# Variants of a nanobody against an OsmC family protein

The target was an OsmC family protein from Cytophagales: MGLSDEPVSLGGNNKGPSPYDLLLASLASCTSITLRMYINKKEWEVSRIHVRVDISRDYEEDCKSCTSTKKKIHTFERKITIKGKLDDKKMKKLLEIANKCPVHLALASKLDIKTSIDEKK

The starting nanobody, numbered sequentially along its chain, was: EVQLVESGGGLVQPGGSLRLSCAASGFLLRAWIASWVRQAPGKGLEWIGRIDQSGITEYNPSLKSLVTISRDNSKNTLYLQMNSLRAEDTATYYCATLRVDREGRSAEFYWGQGTTVTVSS

This is the structural model for those sequences.
């Protein structure tokens, strides 16, 4: 528990999250925000919303073959914990709402990335 | 048990000031990015600002002159100081926290229950 949680004590180098870690944060944040908005709209009593997102890692596949082949699907595992007075029907509805958050929809869709580069000077 | 508990809400006259608290338990707040978010009646969520692990703050530009976010690590508590309050600042105020675990490739997000501020003459 001690000072190892401070930026200075984390191995001497506070490197911050990787770009991939920011993707996980985006899904967790989007899910949490979407759920809070829906719960508030319905005026349901919820004292805590917790969203944890993990990803399965294959070190050899994570980026080594980024150049040419179809990548294997990474598995995002999202665990949602709700503390409140909700019956099973309401809990099922929140699961449906979580699946509709914008970042979830974007990650589950077919993506088109268009790139340009420009030299300035 | 992880908890985020907001307090300090209540009735305040226009032009007044109020300090909200968000007490965290079950985790060290200093290891997380902590934010304040509010929702006025009938409106969507509005981001107020955040404080990161190094103590650096960032604010919604429209609120920057009216609010100050701080963290007291010895009390594991986040604060929101609000000044020159107006009727439009009537809202439920939430604290929300985000952590990205670089080693575990995971992200976690918690919401509190909120505390209500009413600005009325």
């Amino acid at each position: 528990m001690g000072l190892s949680d401070e930026p200075v004590s984390l191995g001497g180098n506070n490197k911050g999250p990787s770009p991939y870690d920011l993707l996980l944060a985006s899904l967790a944040s989007c899910t949490s925000i979407t759920l809070r908005m829906y719960i508030n709209k319905k005026e349901w009593e919820v004292s805590r919303i917790h969203v944890r997102v993990d990803i399965s890692r294959d070190y050899e596949e994570d980026c080594k073959s980024c150049t040419s082949t179809k990548k294997k699907i990474h598995t995002f595992e999202r665990k949602i914990t709700i503390k409140g007075k909700l019956d099973d029907k309401k809990m099922k509805k929140l699961l449906e709402i979580a699946n509709k958050c914008p970042v979830h929809l974007a990650l589950a869709s077919k993506l088109d990335i268009k790139t340009s580069i420009d030299e300035k000077k | 048990e992880v908890q985020l508990v907001e307090s300090g809400g209540g009735l305040v006259q226009p032009g007044g000031s109020l300090r909200l608290s968000c007490a965290a338990s079950g985790f060290l707040l200093r290891a997380w990015i902590a934010s304040w978010v509010r929702q006025a009646p009938g409106k969507g969520l509005e981001w107020i600002g955040r404080i990161d692990q190094s103590g650096i703050t960032e604010y919604n530009p429209s609120l920057k002159s009216l609010v100050t976010i701080s963290r007291d690590n010895s009390k594991n508590t986040l604060y929101l100081q609000m000044n020159s309050l107006r009727a439009e600042d009537t809202a439920t105020y939430y604290c929300a926290t985000l952590r990205v675990d670089r080693e575990g490739r995971s992200a976690e997000f918690y919401w509190g229950q909120g505390t209500t501020v009413t600005v009325s003459s």

All structures and outcomes below were computed, and none was confirmed by experiment.

## Variant 1: L28Y

The swap L28Y replaced a leucine in the binder's CDR1 loop that only grazed target Gly2. With it in place, the target was predicted to be engaged about as well as by the starting nanobody. Tyr28 made no consistent contact, suggesting that this peripheral position contributed little. The starting sequence remained the working design.

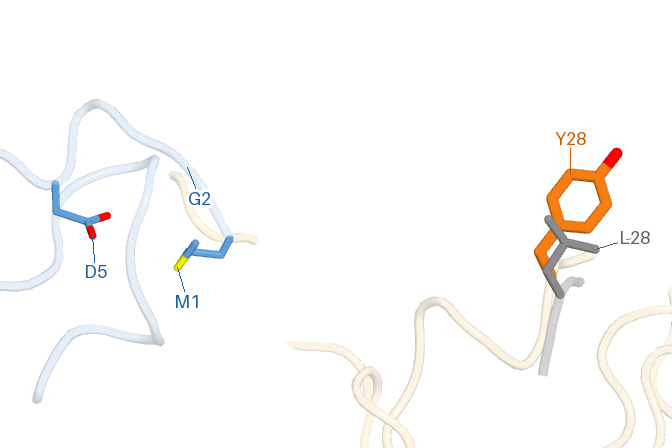
The L28Y swap, with the old side chain in gray, the new one in orange, and target Met1, Gly2 and Asp5 in blue. Only one of the repeated predictions is pictured each time, with dashes for its possible hydrogen bonds; the text counts only contacts that most of the models share.

## Variant 2: E108V

In the binder's CDR3 loop, Glu108 hydrogen-bonded to target His50 and lay against target Arg52, forming a salt bridge with it. In the E108V variant, predicted recognition of the target was poorer. No reliable bound arrangement emerged, but valine has no carboxylate and probably forfeited both polar interactions. Glutamate was kept.

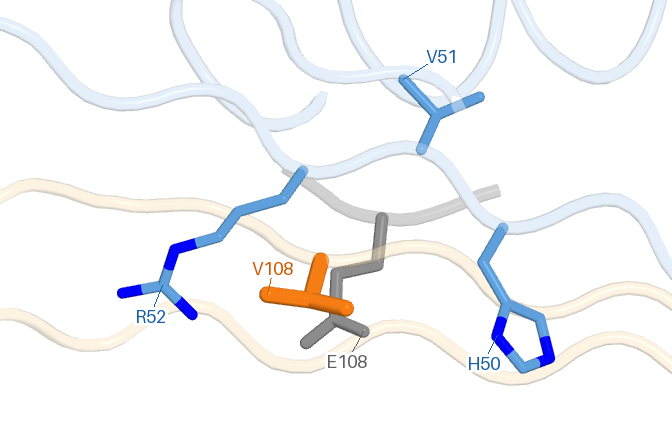
The E108V swap with target His50, Val51 and Arg52.

## Variant 3: S106T

S106T added a methyl group to a CDR3 serine that hydrogen-bonded to target Arg52 and rested against target Asp54. Upon this swap, the complex was predicted to form about as readily as before. Thr106 touched both residues but hydrogen-bonded to Asp54 instead, while binder Val100 lost contact with target Pro17. Either small hydroxyl side chain apparently suited this polar surface, and serine stayed.

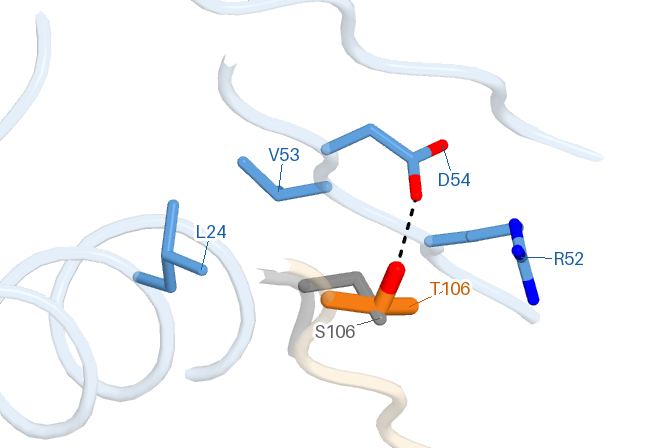
The S106T swap with target Leu24, Arg52, Val53 and Asp54.

## Variant 4: G104L

G104L placed a side chain on a CDR3 glycine that had no persistent contact with the target. Once it was in the sequence, computed affinity was higher. Leu104 only brushed target Arg52 and Asp54, which hardly explained the gain. One possibility is that replacing flexible glycine steadied the loop. The swap entered the working design.

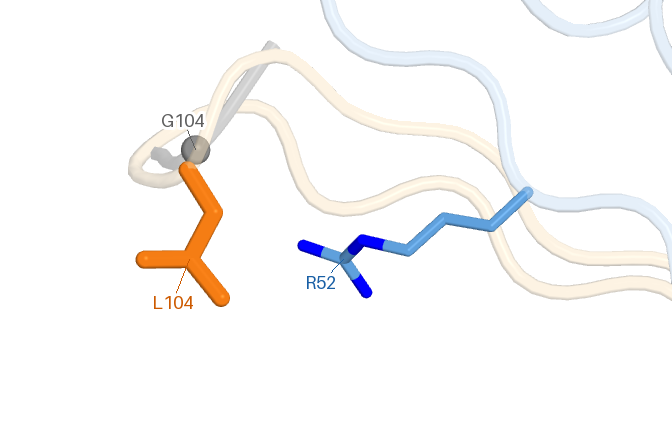
The G104L swap with target Arg52.

## Variant 5: E108D

E108D shortened the acidic CDR3 side chain that engaged target His50 and Arg52. In this variant, the modelled association was stronger than in the working design. Asp108 kept the hydrogen bond to His50 and both the packing and the salt bridge with Arg52. Since the partners were unchanged, the benefit may have come from holding the same charge on a less mobile side chain. The swap was carried forward alongside G104L.

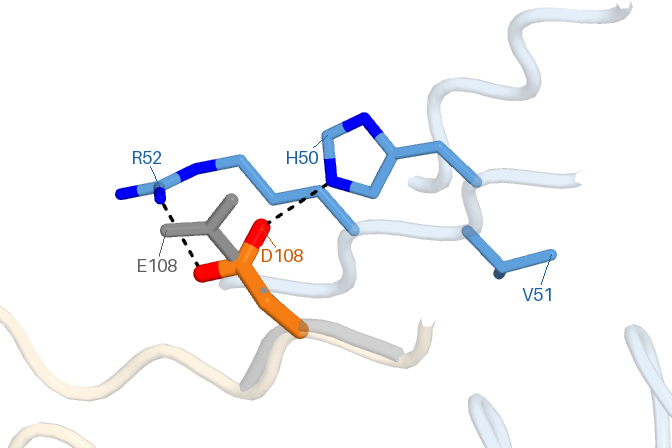
The E108D swap with target His50, Val51 and Arg52.

## Variant 6: S106W

S106W put an indole ring where the binder's serine hydrogen-bonded to target Arg52 and touched target Asp54. With it in place, predicted engagement was far worse than for the working design. Trp106 lay against both residues without the hydrogen bond. New packing of binder Gln39 against target Asn40, and of binder Asp108 against target His50, did not compensate. Given that threonine had been tolerated, excess bulk or the missing hydroxyl was the likely cause. Serine was retained.

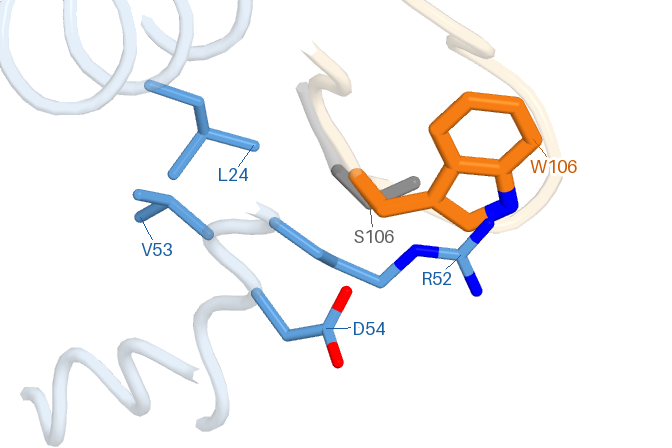
The S106W swap with target Leu24, Arg52, Val53 and Asp54.

## Variant 7: L104Q

L104Q substituted a polar amide for the CDR3 leucine, which now only skimmed target Arg52. In this variant, predicted recognition was essentially intact. Gln104 formed a hydrogen bond to Arg52 without a net benefit. The similar showing of two such different side chains fitted the idea that replacing glycine was what mattered. The working design kept leucine.

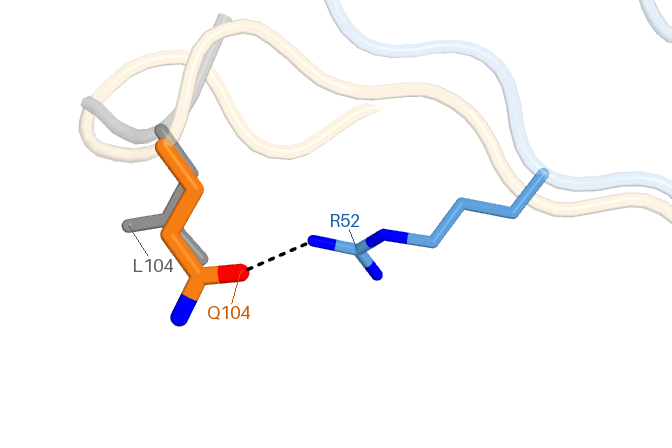
The L104Q swap with target Arg52.

## Variant 8: F109Y

F109Y added a hydroxyl to a CDR3 phenylalanine that sat against the target's helical Ala28, Ser29 and Ser32 and shared a backbone hydrogen bond with target Val51. Upon this swap, the complex was expected to form about as readily. Tyr109 preserved those contacts, so the hydroxyl seemed to be accommodated without contributing. Elsewhere, binder Arg102 gained contact with target Asp21, and binder Trp111 lost its hydrogen bond to the backbone of target Ser32. The swap was not adopted.

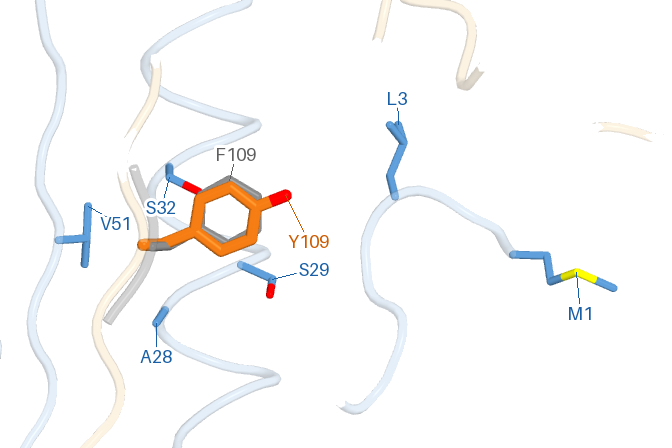
The F109Y swap with target residues including Ala28, Ser29, Ser32 and Val51.

## Variant 9: A107V

A107V enlarged a CDR3 alanine whose methyl group met the target helix at Leu24 and Ala25 and whose backbone hydrogen-bonded to that of target Val53. Once the swap was made, predicted affinity was much lower. Val107 retained these contacts. Binder Trp111 lost its bond to the target Ser32 backbone, but that had also happened without penalty in F109Y. More plausibly, branched valine fitted poorly between the paired backbones and the helix. Alanine stayed.

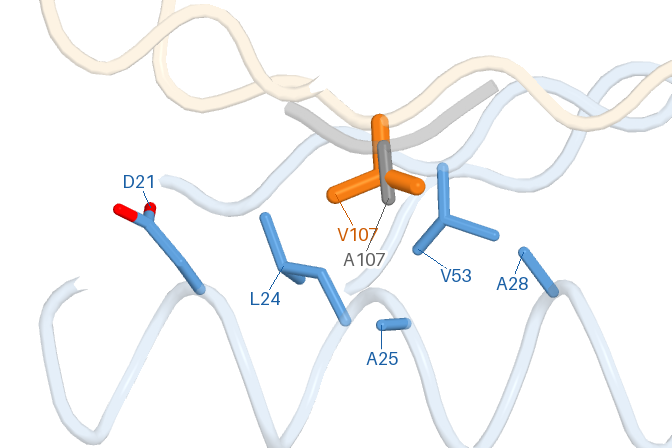
The A107V swap with target Asp21, Leu24, Ala25, Ala28 and Val53.

## Variant 10: R102F

R102F replaced a CDR3 arginine that hydrogen-bonded to the backbone of Gly16 in a target loop. In this variant, modelled binding was weaker than in the working design. Phe102 settled against target Gly16, Pro17 and Asp21. This packing probably could not repay the loss of a hydrogen bond and of a positive charge near acidic Asp21. Arginine was kept.

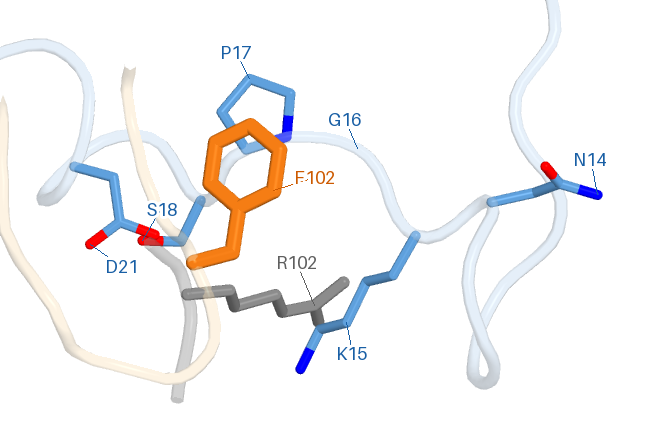
The R102F swap with target residues including Gly16, Pro17 and Asp21.

## Variant 11: F109Q

F109Q removed the binder's aromatic ring from its place against target Ala28, Ser29 and Ser32. With glutamine there, the target was predicted to be engaged about as well as by the working design. Gln109 lost the Ala28 contact but touched and hydrogen-bonded to both serines, keeping the backbone bond to target Val51. Binder Leu45 gained contact with target Ile33, while binder Trp111 lost its packing against target Ile49 and its bond to the Ser32 backbone. Gains and losses seemingly balanced, and the working design was unchanged.

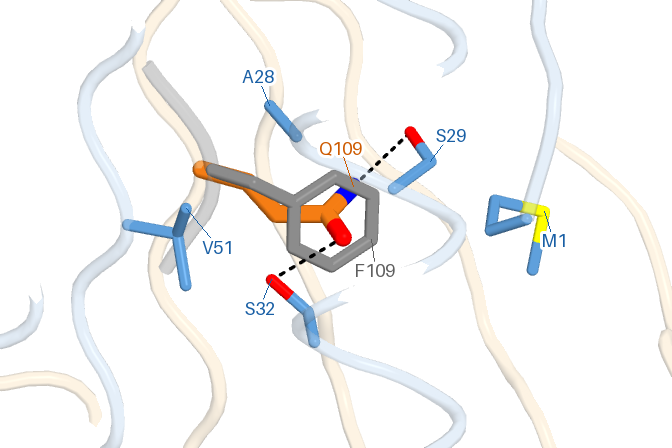
The F109Q swap with target Met1, Ala28, Ser29, Ser32 and Val51.

## Variant 12: R50L

R50L replaced an arginine in the binder's CDR2 that had no sustained contact with the target. In this variant, computed recognition was poorer. Leu50 made no lasting contact either, so the contacts left the result unexplained, although an indirect effect on the nanobody's conformation was possible. The swap was set aside.

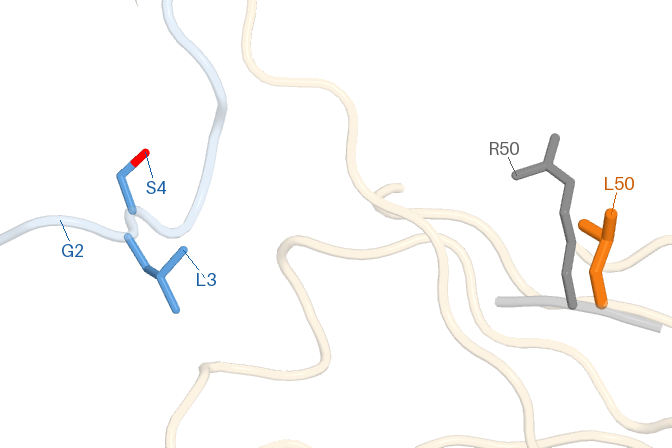
The R50L swap with target Gly2, Leu3 and Ser4.

## Variant 13: A107F

A107F introduced an aromatic ring where the CDR3 alanine touched target Leu24 and Ala25 and paired with the backbone of target Val53. Upon this swap, the complex was predicted to form far less readily. The binder could not be placed reliably, leaving its new contacts unknown. Together with A107V, the result suggested room for little more than a methyl group. Alanine was again retained.

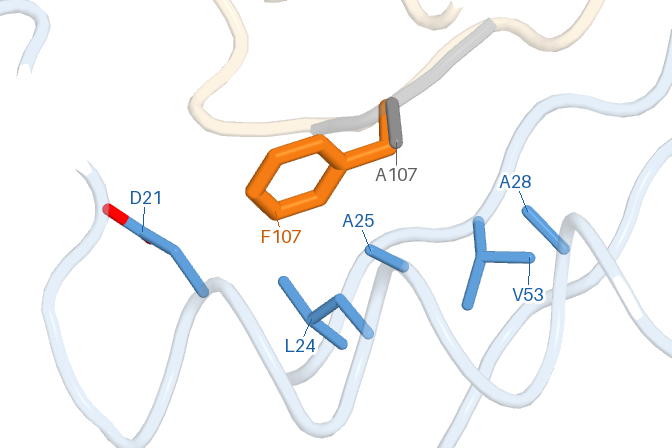
The A107F swap with target Asp21, Leu24, Ala25, Ala28 and Val53.

## Variant 14: R105I

R105I replaced a CDR3 arginine that lay against target Ile55, shared a backbone hydrogen bond with it, and sat near the like charge of target Arg57. Once this swap was in the sequence, expected affinity was much lower. Ile105 kept both Ile55 interactions, added contact with target Leu24 and removed the apparent repulsion, so the contacts did not account for the loss. Arginine may have suited the loop's shape or solvent exposure better, and it stayed.

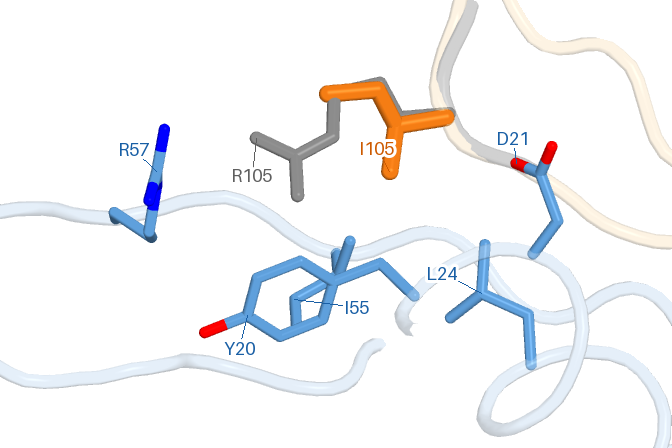
The R105I swap with target Tyr20, Asp21, Leu24, Ile55 and Arg57.

## Variant 15: F109V

F109V put a smaller, branched side chain in place of the CDR3 ring that met target Ala28, Ser29 and Ser32. In this variant, predicted binding was stronger than in the working design. Val109 no longer touched Ser29 but kept the other two contacts and the backbone bond to target Val51. Binder Leu45 gained contact with target Arg36, and binder Trp111 lost its bond to the Ser32 backbone. Valine favors extended backbones and may have supported strand pairing while fitting the helix more compactly than phenylalanine, tyrosine or glutamine. The swap was adopted.

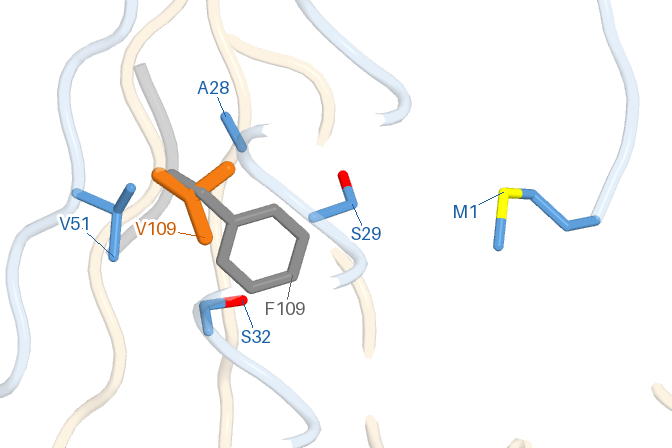
The F109V swap with target Met1, Ala28, Ser29, Ser32 and Val51.

## The final design and what the target favored

The best design combined G104L, E108D and F109V, and was predicted to bind far better than the starting nanobody: EVQLVESGGGLVQPGGSLRLSCAASGFLLRAWIASWVRQAPGKGLEWIGRIDQSGITEYNPSLKSLVTISRDNSKNTLYLQMNSLRAEDTATYYCATLRVDRELRSADVYWGQGTTVTVSS

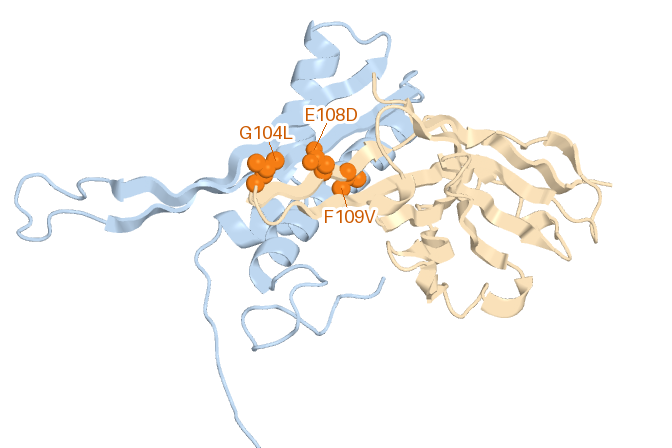
The final complex, with the target in pale blue, the binder in pale orange, and side chains that differ from the start as orange spheres.

The predictions favored a binder that ran along the target's strand, with binder residues 105, 107, 109, 111 and 113 making backbone hydrogen bonds to target Ile55, Val53, Val51, Ile49 and Ser47, respectively. Facing the target helix, position 107 needed the small side chain of alanine, whereas 109 accepted several chemistries and did best with valine. Binder framework residues Leu45, Tyr94 and Trp111 covered more of the helical surface, though none was varied.

Facing target His50, Arg52 and Asp54, the predictions favored a small hydroxyl residue at binder position 106 and an acid, preferably aspartate, at 108. They also preferred leucine or glutamine to glycine at 104. They disfavored enlarging Ala107, placing a bulky ring at 106, removing the charge at 108, and trading binder Arg50, Arg102 or Arg105 for the hydrophobic residues tried, even where the swap added packing.